# Tuning a minibinder against a bacterial STAS domain protein

Target, a bacterial STAS domain-containing protein: MLPVPRPAMTSPWWWLEGSWSMSDDLVIERRGEGDRQYLEIRGTLDAERVEQLAHEGFEAIAAGSSVEFRLGGVTSIDLTGALGLVALAREASDRDVAFRIEGYPAQLQTLLEEQGLWSVLAGEDDQ

Starting minibinder, 69 residues: MSEEKIEEAKEELIEAVSIIVKILKKYYKKPGKGSPYAALRDALEEFKKAPIGEELEKAKKDLYSYFLN

Computed backbone of the complex, before any changes:
């Protein structure tokens, strides 16, 4: 029986190839510029991680008069993650905060077009 | 789309919206009446009950009216 020398095995995420390759953590960097808020988002946006997105999105909506979600770094998204973005767009609208997305995976548009909700993110007035 | 695919899509949407409702409950639950949380929650319950067919499509449209408005 081989002992587990330890758990400390160190950094778990980068050491265990299979673990990190199954799904990436969601990384959100929020920055303000005047009354404008920007969210740069990378990694996996799915049912397990959408609450993290909501937290940062609500904070951004509360902090400014506009919010821009930069989704070019999102490598995986499911229906729940997409609906989370739609819910944030709705919340921004309810609070008169301008909402925009910039850069996004094709999966996002495919998922939302299948549901008839793409226009909520694309902004018919801005398009 | 086959009925089996429609049922799978229904269940996937229920699961996804249920998570969104839980999130809205945490972050939006204020004393105000007619909150988006209550509207979405109620529409989800009606969607769950709807049988496949025209009733399901109507319930889906009602569910999505929260997001579209």
């Amino acid at each position: 029986m081989l002992p587990v020398p330890r758990p400390a095995m160190t950094s778990p995420w980068w050491w265990l190839e299979g673990s990190w390759s199954m799904s990436d953590d969601l990384v959100i960097e929020r920055r303000g510029e005047g009354d404008r808020q920007y969210l740069e988002i990378r990694g996996t946006l799915d049912a397990e991680r959408v609450e993290q997105l909501a937290h940062e999105g609500f904070e951004a909506i509360a902090a400014g008069s506009s919010v821009e979600f930069r989704l070019g770094g999102v490598t995986s998204i499911d229906l729940t993650g997409a609906l989370g973005l739609v819910a944030l767009a709705r919340e921004a609208s309810d609070r008169d905060v301008a909402f925009r997305i910039e850069g996004y995976p094709a999966q996002l548009q495919t998922l939302l077009e299948e549901q008839g909700l793409w226009s909520v993110l694309a902004g018919e007035d801005d398009q | 789309m086959s009925e089996e695919k429609i049922e799978e899509a229904k269940e996937e949407l229920i699961e996804a919206v249920s998570i969104i409702v839980k999130i809205l409950k945490k972050y939006y639950k204020k004393p105000g009446k007619g909150s988006p949380y209550a509207a979405l929650r109620d529409a989800l319950e009606e969607f769950k009950k709807a049988p496949i067919g025209e009733e399901l499509e109507k319930a889906k449209k009602d569910l999505y009216s929260y997001f579209l408005n």

The site is mostly helical. Binder helix 1 lies across target Leu79, Thr80 and Leu83 and continues toward target Val50, Glu51, Ala54 and Phe58. Helix 3 meets target Val86, Arg90, Gln115 and Leu117. Below, residues belong to the binder unless marked as the target's.

The structures and binding outcomes here all come from computation, with nothing measured.

## Helices 1 and 3 on the target surface

The first variant, Y66L/L68H, is predicted to bind about as well as the starting design, which remains the parent (the best design so far). Leu66 loses the backbone hydrogen bond that Tyr66 makes to target Arg90, but the backbone of His68 supplies one. His68 also keeps the contact with target Leu117, reaches target Val120 and hydrogen-bonds to the backbone of target Gly116, so gains and losses may cancel.

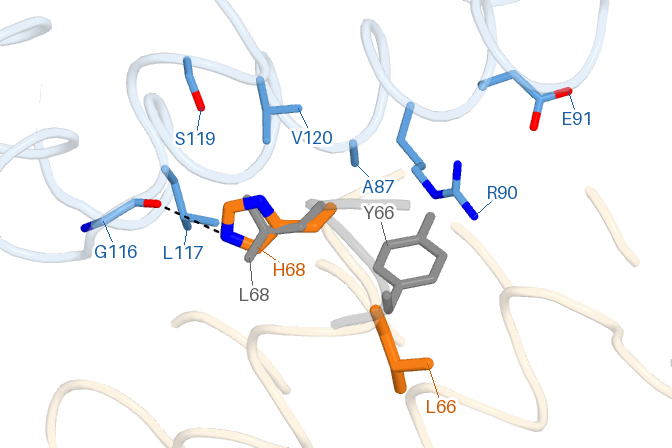
Y66L/L68H near target Arg90, Gly116 and Leu117, with old side chains gray, new ones orange and target residues blue. In every panel, a dashed line is a polar contact in that particular model; the text goes by what most predictions agree on, which may be fewer bonds.

E12M/A16T is predicted to bind more weakly. Glu12 only grazes target Leu79, and Met12 finds no lasting partner. Thr16 sits against target Leu79 and Thr80 just as alanine does. Its branched, polar side chain may fit less comfortably, but the contacts don't explain the loss.

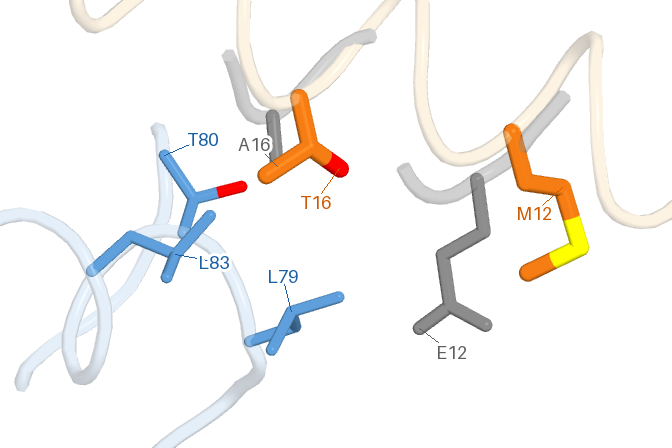
E12M/A16T beside target Leu79, Thr80 and Leu83.

I23N/N69L is inferior by the score. Ile23 spans target Val50, Glu51 and Ala54, whereas Asn23 holds only the glutamate, and Ile19 loses target Ala47. Leu69 gains packing against target Arg90 and Ser93, apparently too little to pay for the nonpolar contact lost on helix 1.

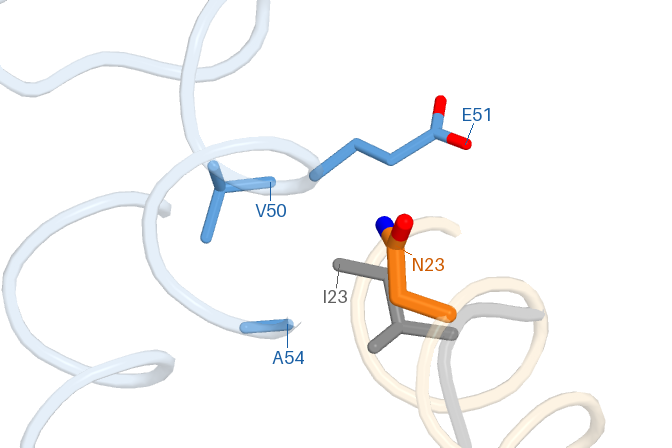
I23N facing target Val50, Glu51 and Ala54.

With A16P/Y66Q, predicted binding is essentially unchanged. Pro16 still rests on target Leu79 and Thr80, probably because it is compact. Gln66 keeps the hydrogen bond to target Arg90, which uses the binder's backbone and needs no aromatic ring.

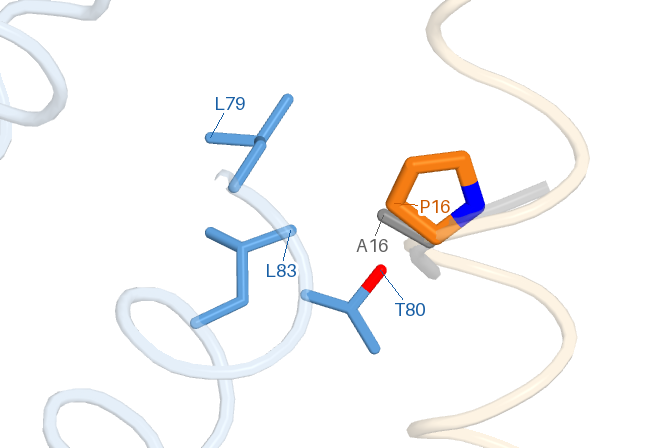
A16P next to target Leu79 and Thr80.

E12Y/A16Y is predicted to impair binding severely. Tyr12 reaches target Leu16, while Tyr16 keeps target Thr80 but loses target Leu79. A plausible reading is that a ring cannot fit where alanine's methyl group sits, although either replacement could contribute.

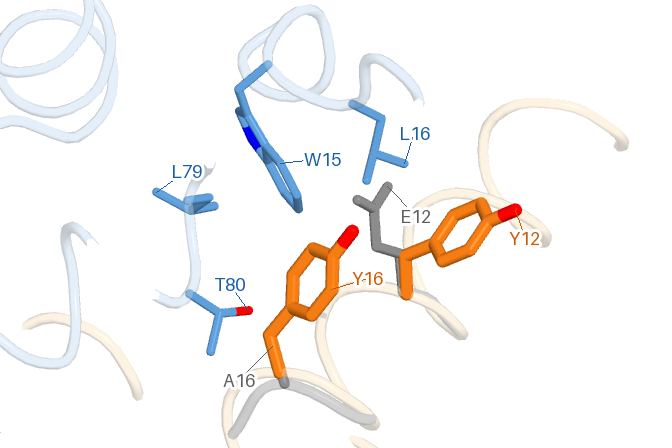
E12Y/A16Y near target Trp15, Leu16, Leu79 and Thr80, with the old binder laid onto the new pose.

A16L/I20Y is also far inferior by the score. The variant cannot be placed reliably on the target, so its contacts are unknown. In the parent, Ala16 and Ile20 cover target Leu79, Thr80 and Leu83, and enlarging both may stop the helix from seating.

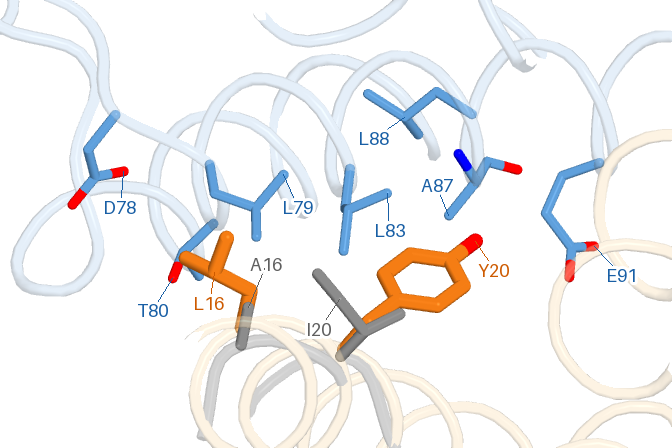
A16L/I20Y laid onto the parent's pose, near target Leu79, Thr80 and Leu83.

For I19Y/I23Q, the prediction is much weaker binding. Tyr19 retains isoleucine's partners, target Ala47 and Thr80, but Gln23 gives up target Val50 and Ala54, and Tyr27 picks up the latter. The resemblance to Asn23 suggests that amides suit this patch poorly, though bulk at 19 may add to the damage.

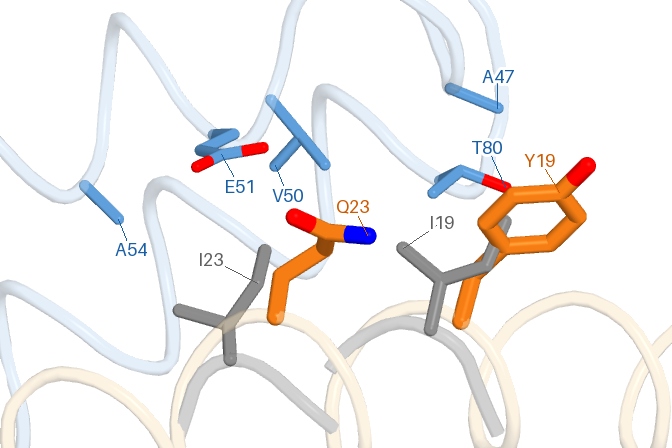
I19Y/I23Q with target Ala47, Val50, Glu51, Ala54 and Thr80.

## The end of helix 3 and the patch around target Val50

Y66W/L68F is predicted to bind more tightly and becomes the parent. Trp66 keeps the backbone hydrogen bond to target Arg90 and adds packing against target Ala87 and Arg90. Phe68 extends from target Leu117 to target Val120. The larger rings probably bury more surface, but this variant cannot separate their contributions.

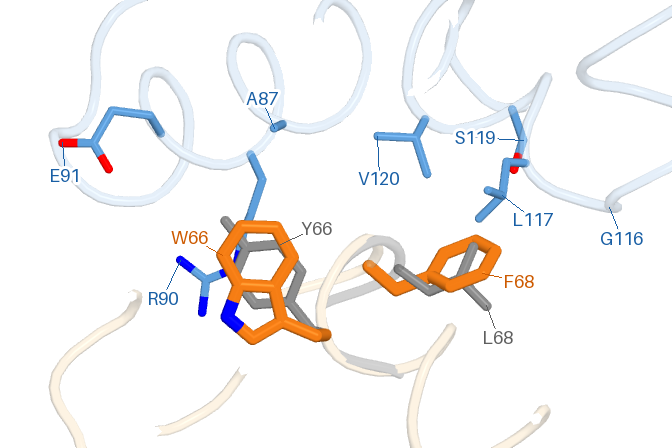
Y66W/L68F among target Ala87, Arg90, Leu117 and Val120.

E12Q/F68V scores level with the new parent and is not kept. Gln12 lets go of target Leu79, which Glu12 contacts in this parent, and Val68 holds target Val120 without target Leu117. Neither the glutamate nor the ring at 68 appears essential.

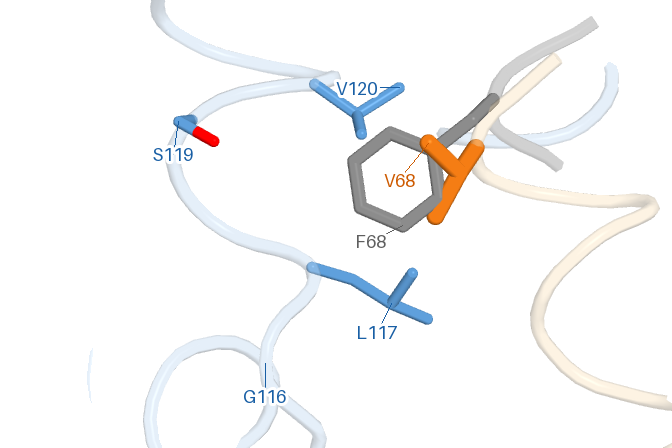
F68V near target Leu117 and Val120.

Predicted binding weakens with I23V/K60Y. Valine, one carbon smaller, loses target Val50 and Ala54. Lys60 hardly reaches the target, whereas Tyr60 lies against target Trp118 and Ser119 and hydrogen-bonds to the backbone of target Gln115 and Ser119. Tyr64, meanwhile, loses its hydrogen bond to target Gln115. Both replacements may matter, but position 23 seems to need reach as well as hydrophobicity.

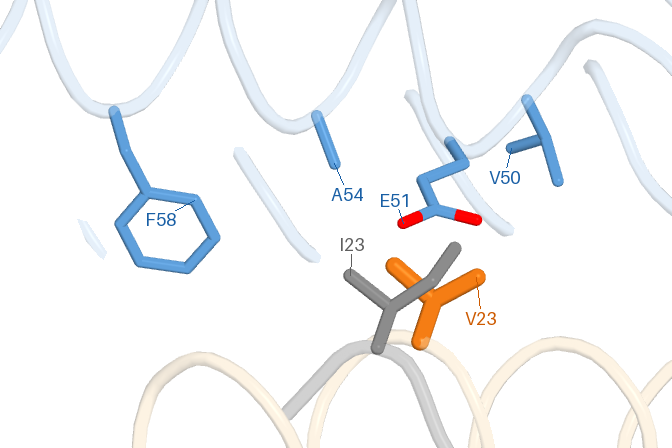
I23V opposite target Val50, Glu51, Ala54 and Phe58.

I23Y/P36Y comes out inferior by the score. Tyr23 contacts target Val50 and Glu51 but misses target Ala54, and Lys26 no longer packs against that glutamate. On helix 2, Tyr36 settles against target Arg90, which proline only brushes, while Trp66 loses its packing on target Ala87 and Arg90. The new rings may be displacing useful neighbors.

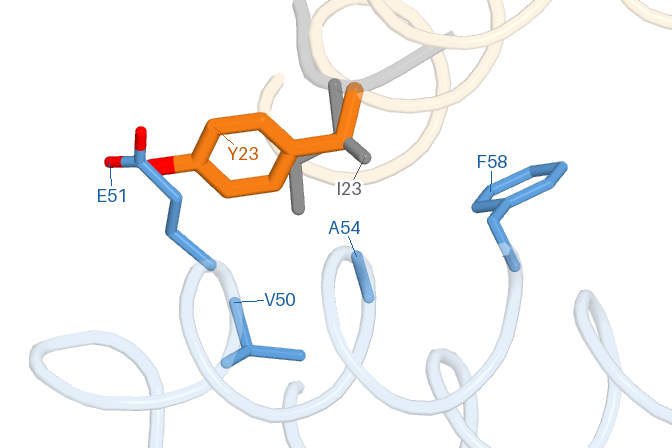
I23Y alongside target Val50, Glu51 and Ala54.

## The hydrophobic center and its rim

L13Y/F67R is predicted to bind far more weakly. Phe67 lies on target Leu83, Val86 and Ala87, but Arg67 leaves them and merely skims target Arg90. Tyr13 reaches target Leu79 and Gln115, where leucine makes little contact. The likelier cause is a positive charge placed at a nonpolar patch beside a target arginine.

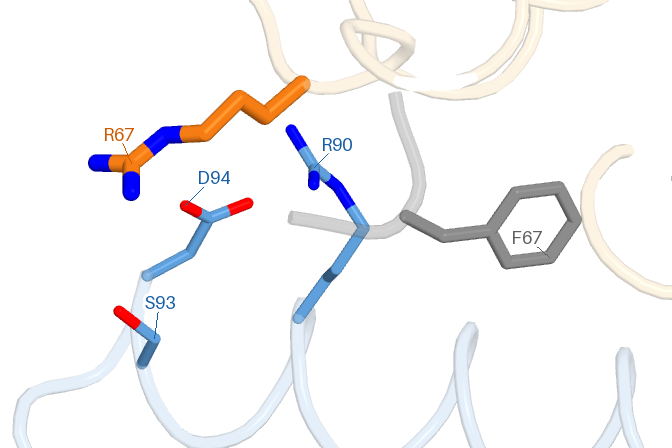
F67R near target Arg90, Ser93 and Asp94, with the old binder laid onto the new pose.

Y28Q/N69E makes no appreciable difference to predicted binding, so the parent stays. Gln28 preserves tyrosine's hydrogen bond to target Glu91 and touches target Phe58. Glu69 remains against target Arg90 but lacks asparagine's hydrogen bond to target Ser93. These loop positions seem to accept other polar side chains.

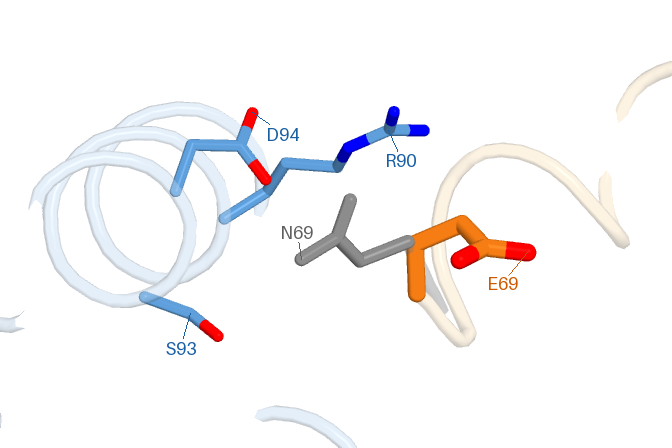
N69E beside target Arg90, Ser93 and Asp94.

Y64L/F68L is predicted to improve binding, and both replacements carry forward alongside Trp66. Leu64 still touches target Gln115 but gives up tyrosine's hydrogen bond to it and the contact with target Leu117. Leu68, the starting residue restored, keeps target Leu117 and drops target Val120. These losses don't explain the gain; leucine may simply sit better in this helix.

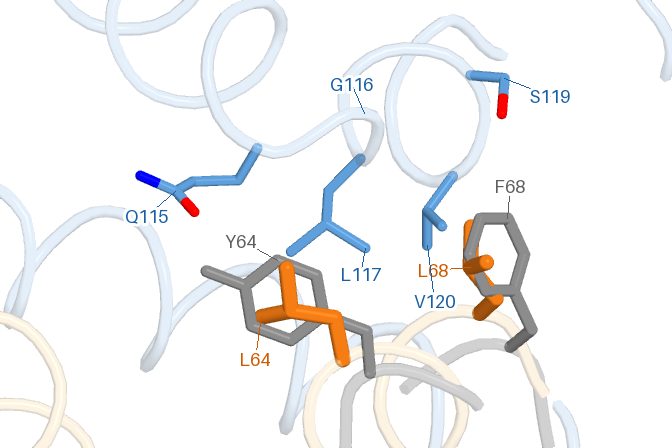
Y64L/F68L with target Gln115, Leu117 and Val120.

K5E/K22R ties with the parent by the score and is set aside. Neither position engages the target consistently before or after, which fits the result. Ile23 loses target Ala54 without evident cost, so that contact alone is probably not decisive.

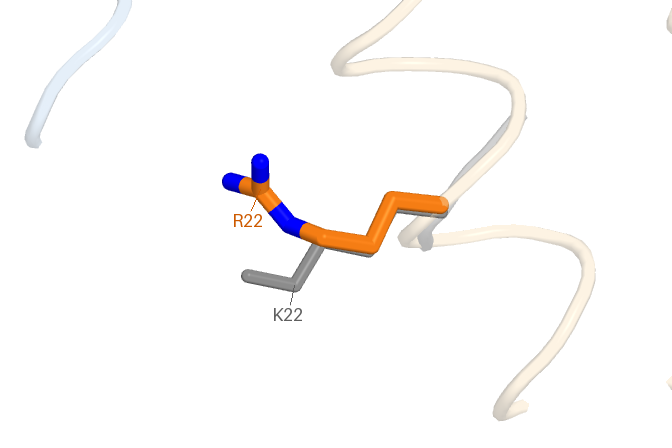
K22R, with no target residue close enough to draw.

L64Y/F67K is predicted to impair binding greatly. Tyr64 regains its hydrogen bond to target Gln115 and its contact with target Leu117. Lys67, however, abandons phenylalanine's partners in this parent, target Leu83, Val86 and Leu117. Trp66 also loses its backbone hydrogen bond to target Arg90, and Asn69 its packing there. Since earlier parents accommodate Tyr64, the lysine probably accounts for much of the drop.

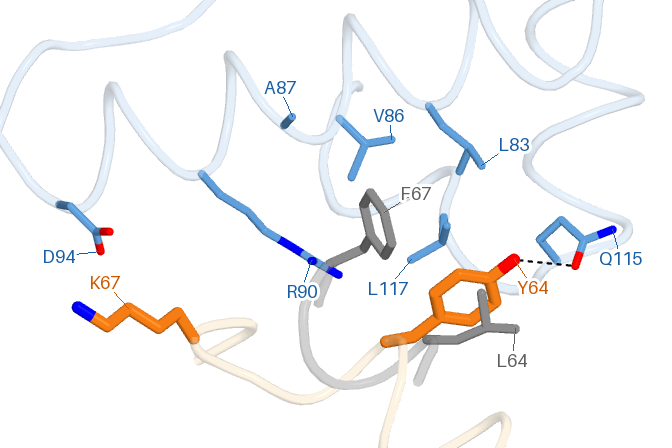
L64Y/F67K among target Leu83, Val86, Arg90, Gln115 and Leu117.

## The whole interface

The best design is the Y64L/F68L variant, which is far superior to the start by the score and has a confidently predicted interface. With position 68 back to leucine, its net change is Y64L/Y66W.

Final sequence: MSEEKIEEAKEELIEAVSIIVKILKKYYKKPGKGSPYAALRDALEEFKKAPIGEELEKAKKDLLSWFLN

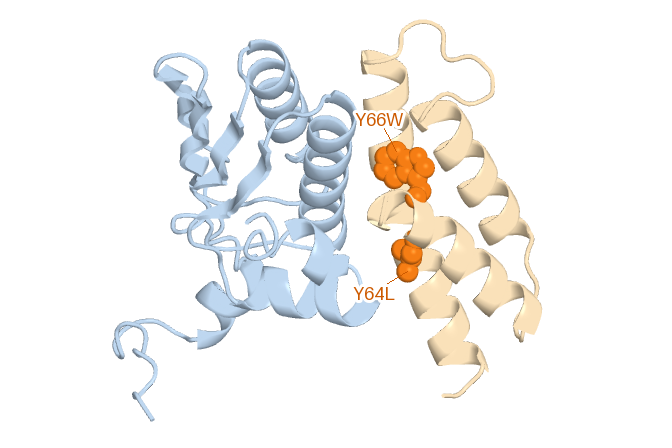
The final complex, with the target pale blue, the binder pale orange and side chains that differ from the start as orange spheres.

On helix 1, the predictions favor a compact residue at 16 against target Leu79 and Thr80, with isoleucines retained at 19, 20 and 23. Every variant with a polar, shorter or aromatic residue at 23 fares worse, though each carries a second replacement. At the rim, the best model pairs Lys26 with target Glu51 in a salt bridge, and Tyr27 and Tyr28 hydrogen-bond to target His55 and Glu91, respectively.

On helix 3, they favor Phe67 over target Leu83, Val86 and Leu117, Trp66 against target Ala87 and Arg90, and leucine at 64 and 68, with 68 appearing fairly tolerant. They argue against bulk around position 16, a positive charge at 67, and trading central hydrophobic packing for extra contacts at the edge.